Substitutions in a nanobody against the molybdopterin synthase sulfur carrier subunit

The target was the molybdopterin synthase sulfur carrier subunit from Pseudomonadota.

Target sequence: MTITVKFFASLREQVGKSEVQIESSDSLTVEQVWTKVCDNAPLPVHILMAVNKEYSKPDVLVQAGDEVAFFPPVTGG

Starting nanobody, numbered sequentially rather than by an antibody scheme: DVQLVESGGGVVQPGGSLRLSCVASGYDISYSNTGWYRQAPGKEREKVAHIAFFGPTDYADSAKGRFTISRDESKNTVYLQMNSLRPEDTAAYYCRARFLEDMRAYWGQGTLVTVSS

This is the structural model for those sequences.
């Protein structure tokens, strides 16, 4: 089972990916998920995140079956 | 291709109810800011209800207490439940969504609602 990681808006181009699956037998923090997918690059301070379609924070734990999304600050339409 | 398709409009008597549907294709409606707008003949298009990605809803004063916007992620659909309809609600109703995928806004073609006795 996998953690699904999605990138939106300009992050898709900056990261070079729109979606990645991570296999993990243990829980990871959202920040660890970022580090794992983005080649140990630090999580930018301004980037927002969500877990299972709810706003989240870098220290929140996720596990296989969860969805993690990263996106820049966006204006609602 | 990204599309929004509205349905559910029709003719109804005052006090009646209708549920409008806005089905998205191409992008995930869960990662969008989506709203319902309406335009009566000779009037400017106005926002009726809005649902932000991940959460909050917002309503025009004319819709509060009577209309409910909601999202069904499994059907990639946003709904507008319209209760206690009045003749003043007669208009073409349009779905508009701005998707996180490309940060562009899309409009449906509209669905006509007529409230008359």
């Amino acid at each position: 089972m996998t953690i699904t990681v999605k990138f939106f808006a300009s992050l898709r181009e900056q990261v070079g990916k729109s979606e990645v699956q991570i296999e993990s037998s243990d829980s990871l923090t959202v920040e660890q998920v970022w580090t794992k997918v983005c080649d140990n690059a630090p999580l930018p301070v301004h980037i927002l995140m969500a877990v299972n379609k709810e706003y989240s924070k870098p220290d929140v734990l996720v596990q296989a079956g969860d969805e993690v999304a990263f996106f820049p600050p966006v204006t609602g339409g | 291709d990204v599309q929004l398709v509205e349905s559910g409009g029709g003719v109804v008597q005052p006090g009646g109810s209708l549920r409008l549907s806005c089905v998205a294709s191409g992008y995930d409606i869960s990662y969008s800011n989506t709203g319902w707008y309406r335009q009566a003949p000779g009037k400017e298009r106005e926002k009726v209800a809005h649902i932000a990605f991940f959460g909050p809803t917002d309503y025009a004063d004319s819709a509060k207490g009577r209309f409910t916007i909601s999202r069904d992620e499994s059907k990639n659909t946003v709904y507008l439940q319209m209760n206690s309809l009045r003749p003043e609600d007669t208009a073409a109703y349009y779905c508009r969504a701005r998707f996180l995928e490309d940060m562009r806004a899309y409009w449906g073609q509209g669905t006509l609602v007529t409230v008359s006795s």

All structures and outcomes below were computed from a structural model, so they are plausible predictions that no experiment has checked.

1. R98D, in CDR3, was predicted to be roughly neutral, and the starting design remained the current lead. The substitution reversed a positive charge, but neither version had a reliable placement on the target, so there were no contacts to compare.

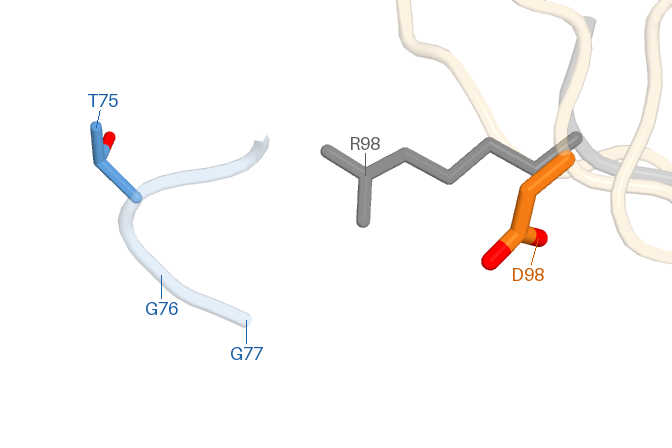
R98D with target T75, G76 and G77; close-ups show the old side chain in gray, the new one in orange and target residues in blue. In every panel, a dashed line is a polar contact in that particular model; a bond that most other predictions lack is treated as absent in the text.

2. H50I+E101W gave a poorer predicted binder than the current lead. A polar residue in CDR2 and an acid in CDR3 both became hydrophobic. Such side chains pay off when they can be buried against a matching surface, but this mutant still had no well-defined binding mode.

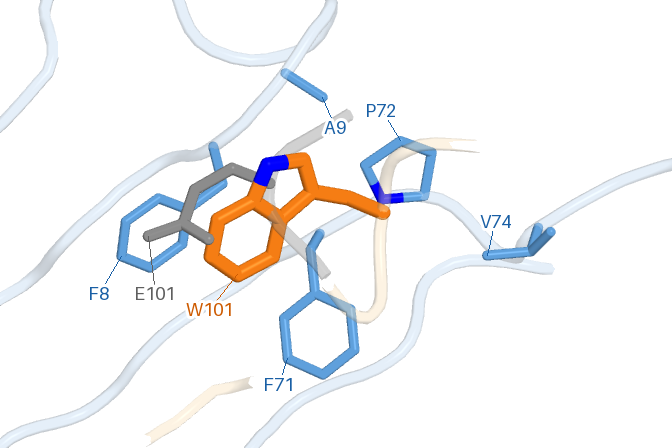
E101W with target F8, A9, F71, P72 and V74, the old binder superposed on the new pose.

3. S30N+Y31E, both in CDR1, was expected to hurt. A small hydroxyl side chain became an amide, and the aromatic ring beside it became an acid. The nanobody's position stayed uncertain, and the effects of the two substitutions could not be separated.

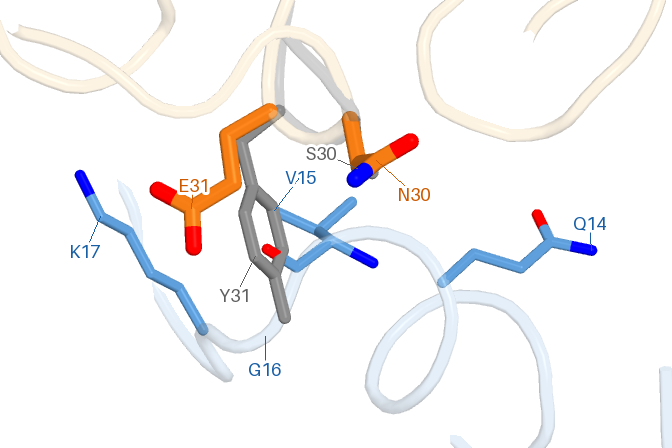
S30N+Y31E with target Q14, V15, G16 and K17, the old binder superposed on the new pose.

4. Y31W was predicted to be deleterious. It kept this CDR1 position aromatic while enlarging the ring and removing the hydroxyl. With no dependable contacts before or after, the structures offered no explanation.

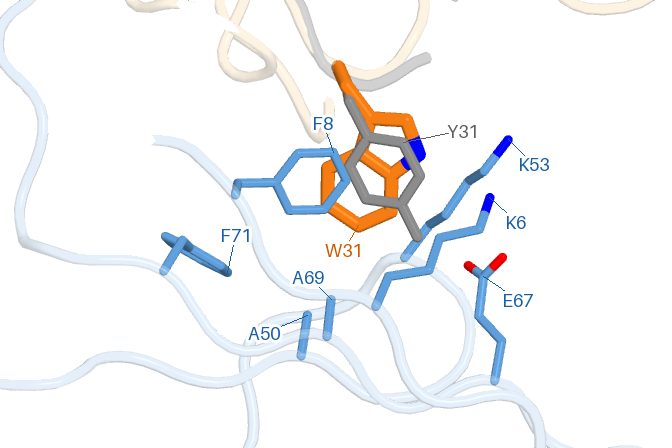
Y31W with target residues including F8, K53, E67 and A69.

5. F54V, in CDR2, made a poorer predicted binder. Valine is hydrophobic like phenylalanine, but short and branched, with much less surface to offer. That loss may have mattered, although neither complex was defined well enough to show it.

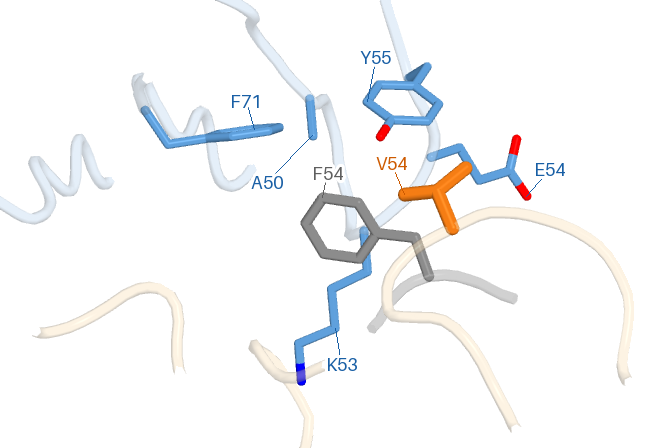
F54V with target A50, K53, E54, Y55 and F71.

6. F53I+M103G was expected to make little difference and was not kept. It removed a ring from CDR2 and a flexible hydrophobic side chain from CDR3. Because the nanobody had no settled placement either way, the result said little about what these positions could contribute to a formed interface.

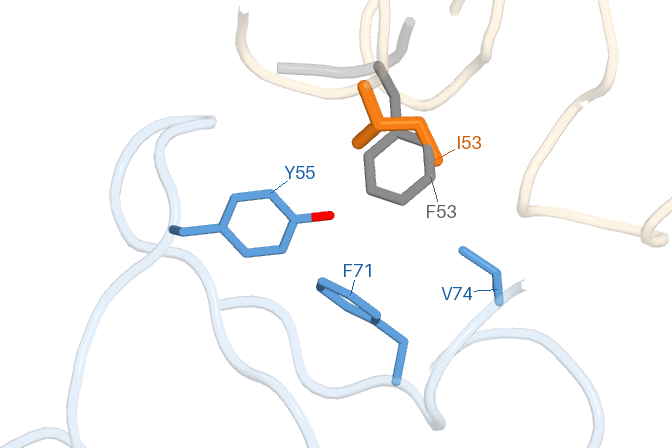
F53I with target Y55, F71 and V74.

7. L100G was expected to hurt. Glycine took a hydrophobic side chain out of CDR3 and would tend to loosen the loop. The binding mode remained unresolved, so no particular lost contact could be blamed.

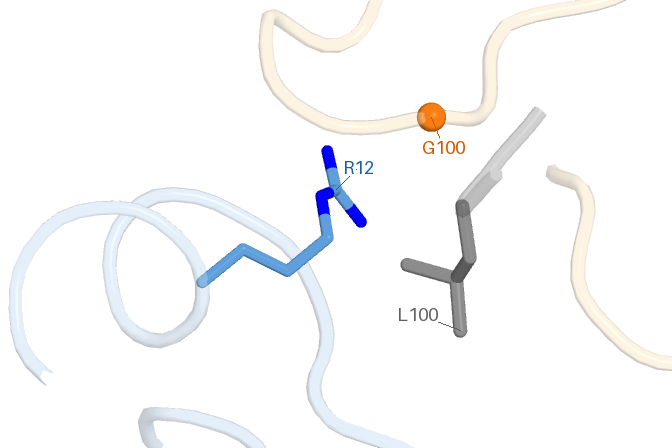
L100G with target R12, the old binder superposed on the new pose.

8. S30T+R96I was predicted to be deleterious. The mutant added a methyl group in CDR1 and exchanged a charged hydrogen-bond donor in CDR3 for a branched hydrocarbon. It produced no trustworthy contacts, and either substitution could have been responsible.

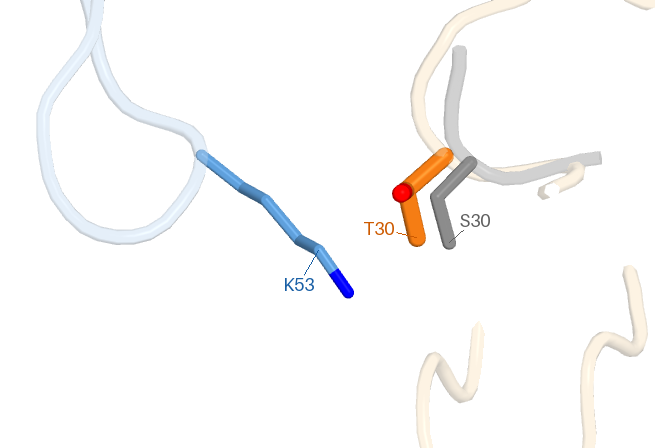
S30T with target K53.

9. Y31W+L100F was a poorer predicted binder than the current lead, which was still the starting design. Bulkier aromatic side chains in CDR1 and CDR3 did not settle the nanobody on the target. Y31W had already been unfavorable alone, and adding L100F did not rescue it.

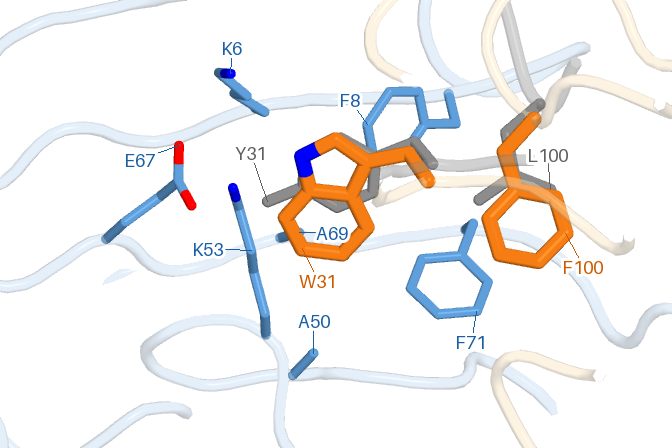
Y31W+L100F with target residues including F8, K53, E67, A69 and F71.

10. S30D+F53H was predicted to be beneficial and became the current lead. For the first time, the model placed the nanobody with some confidence. In CDR1, D30 lay against target K53 and formed a salt bridge with it. In CDR2, H53 made a hydrogen bond to target Y55, using a ring nitrogen that phenylalanine lacks. These polar pairings may have helped define one orientation, but they arrived together and neither could take sole credit.

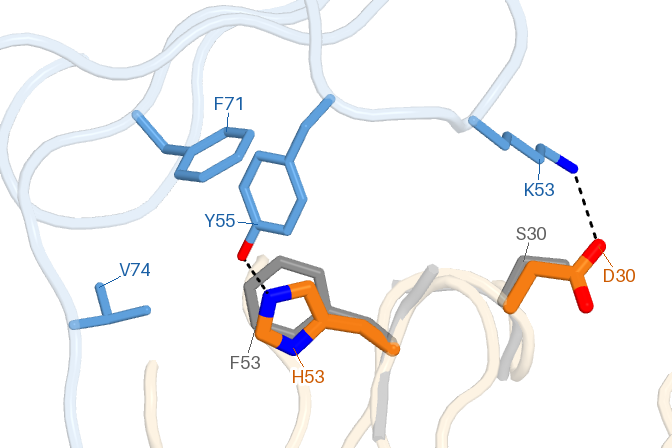
S30D+F53H with target K53, Y55, F71 and V74.

11. N33H, in CDR1, was predicted to be about neutral, leaving the current lead unchanged. N33 had touched the target's C-terminal G77 and hydrogen-bonded to the backbone of target G76. Histidine kept the first contact and lost the hydrogen bond, which suggested that this bond contributed little or that the ring compensated for it.

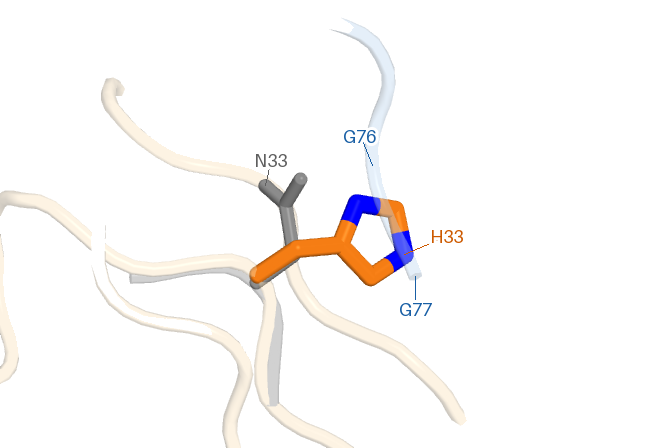
N33H with target G76 and G77.

12. R98Y, in CDR3, was expected to help greatly and was carried forward. Arginine had rested against target G77 alone, whereas tyrosine covered target G76 and G77 and hydrogen-bonded to the G76 backbone. Glycines leave their backbone exposed, so a flat ring with a polar tip probably suited this tail well. Elsewhere, binder H53 gained packing against target Y55, and binder M103 reached target P72. The gain came despite two apparent costs: binder L100 lost a backbone hydrogen bond with target A9, and binder D28 came near the similarly charged target E67.

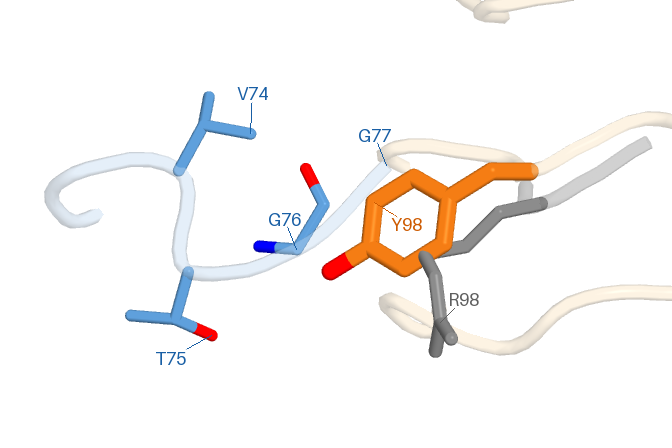
R98Y with target V74, T75, G76 and G77.

13. H53Y+E101L was a far poorer predicted binder than the current lead. In CDR2, H53 had packed against target Y55 and hydrogen-bonded to it. In CDR3, E101 had lain against target F8, with its backbone hydrogen-bonded to target R12 and to the backbone of target A9. The mutant no longer had a reliable placement. Tyrosine may have been too large for the histidine's site, or leucine may have disturbed CDR3, but the pair could not distinguish these possibilities.

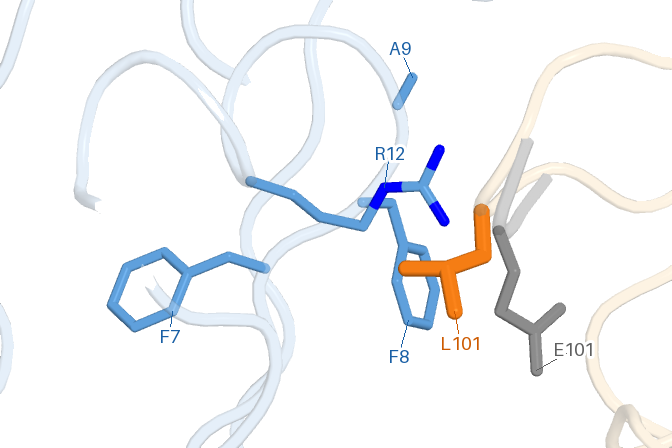
E101L with target F7, F8, A9 and R12, the mutant superposed on the earlier design's pose.

14. D30G+T34V, both in CDR1, gave a better predicted binder, which became the current lead. Glycine gave up the salt bridge to target K53 and only grazed that residue. Neither threonine nor valine at binder position 34 made a consistent target contact, while binder Y98 gained packing against target V74. The contacts at the substituted positions did not explain the gain. A change in loop shape or support was possible, and could have come from either substitution.

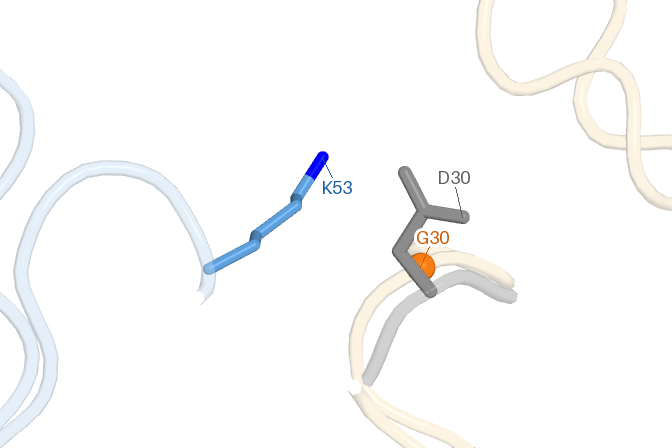
D30G with target K53.

15. F54H+E101L was predicted to be strongly deleterious. In CDR2, F54 had spanned target A50, K53, E54 and Y55, while E101 in CDR3 had retained its contacts with target F8, A9 and R12. After the substitutions, the binding mode became uncertain. E101L had now appeared in two severe losses, which made it a suspect, but it was never tested alone. The smaller, more polar ring at binder position 54 could also have done the damage.

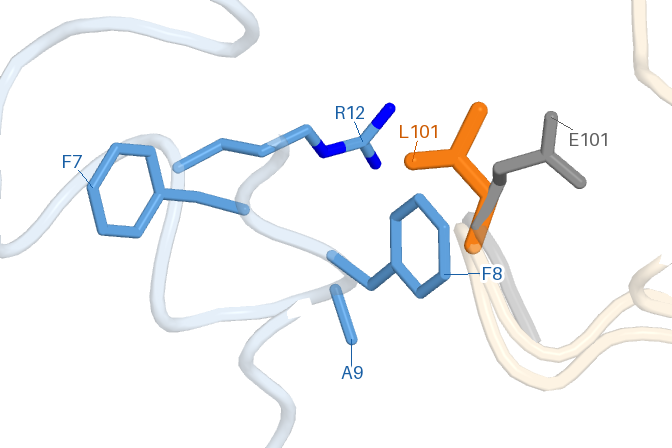
E101L with target F7, F8, A9 and R12, the mutant overlaid on the earlier design's pose.

16. G30S was expected to hurt severely. G30 had made only glancing contact with target K53, yet restoring the original serine to CDR1 was enough to erase the defined placement. Contacts did not account for this, and size alone was an unlikely reason, since the larger aspartate had been accommodated in earlier leads. The position may instead have influenced the conformation of the loop.

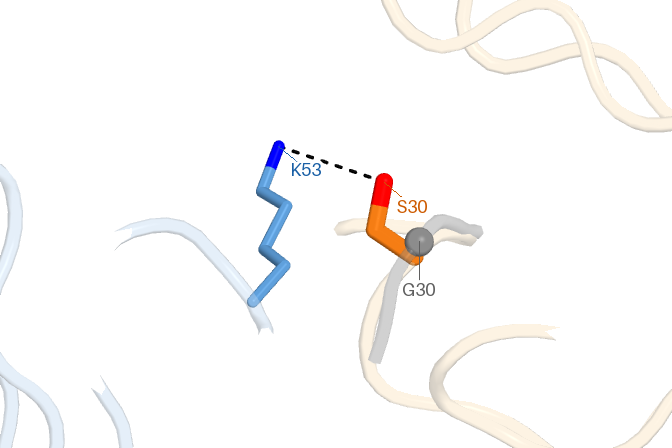
G30S with target K53.

17. F54P, in CDR2, produced a much poorer predicted binder and was not kept. Where phenylalanine had covered target A50, K53, E54 and Y55, proline touched only Y55. Binder H53 also shifted its packing and hydrogen bond from target Y55 to target K53, bonding to the backbone there, and framework residue E73 of the binder lost its packing against that lysine. Losing the broad ring and constraining the backbone probably both contributed.

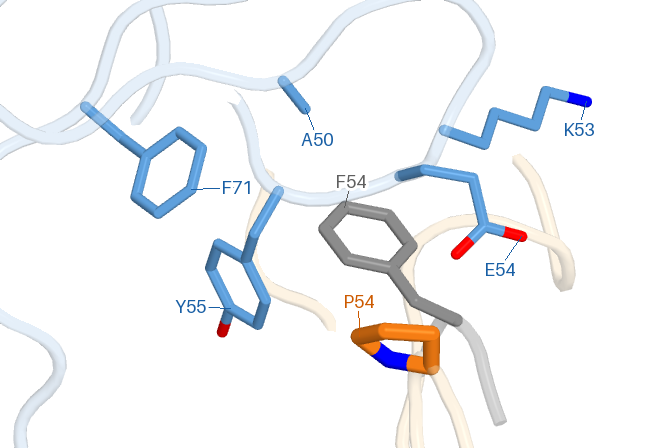
F54P with target A50, K53, E54, Y55 and F71.

The best design overall was mutant 14, which carried S30G+T34V+F53H+R98Y relative to the start. It was a far better predicted binder than the starting nanobody, although its modelled interface was only moderately confident.

Final sequence: DVQLVESGGGVVQPGGSLRLSCVASGYDIGYSNVGWYRQAPGKEREKVAHIAHFGPTDYADSAKGRFTISRDESKNTVYLQMNSLRPEDTAAYYCRAYFLEDMRAYWGQGTLVTVSS

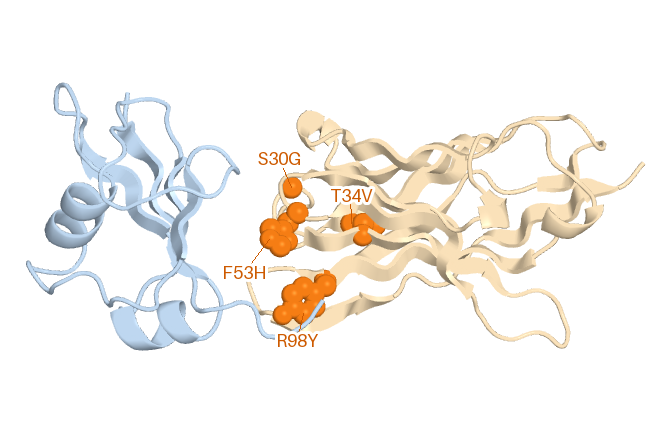
The whole final complex, with the target in pale blue, the binder in pale orange and the side chains that differ from the start as orange spheres.

At the target's C-terminal tail, the predictions favored a flat side chain able to hydrogen-bond to backbone. Binder Y98, the clearest single gain, lay along target V74, G76 and G77, while binder R96 bonded to the G77 backbone. Hydrophobic CDR3 residues covered the nonpolar surface nearby: L100 met target F8, F71 and V74, and M103 met target A9, F71, P72 and V74. Binder E101 held target A9 and R12 through its backbone, and binder Y27 also bonded to target R12.

Around target K53 and Y55, the predictions favored phenylalanine at binder position 54, beside a hydrogen-bonding histidine at 53. The acidic binder residues D28 and E73 formed salt bridges with target K53, although neither was varied. Binder Y31 lay against target F8, K53, E67 and A69 and hydrogen-bonded to E67. Glycine was preferred at binder position 30, in a design that also carried V34.

The predictions argued most directly against serine at binder position 30 and against replacing the ring of F54 with proline. F54V, Y31W and L100G were also unfavorable, though only tested before a binding mode had emerged, and the case against E101L rested on double mutants alone.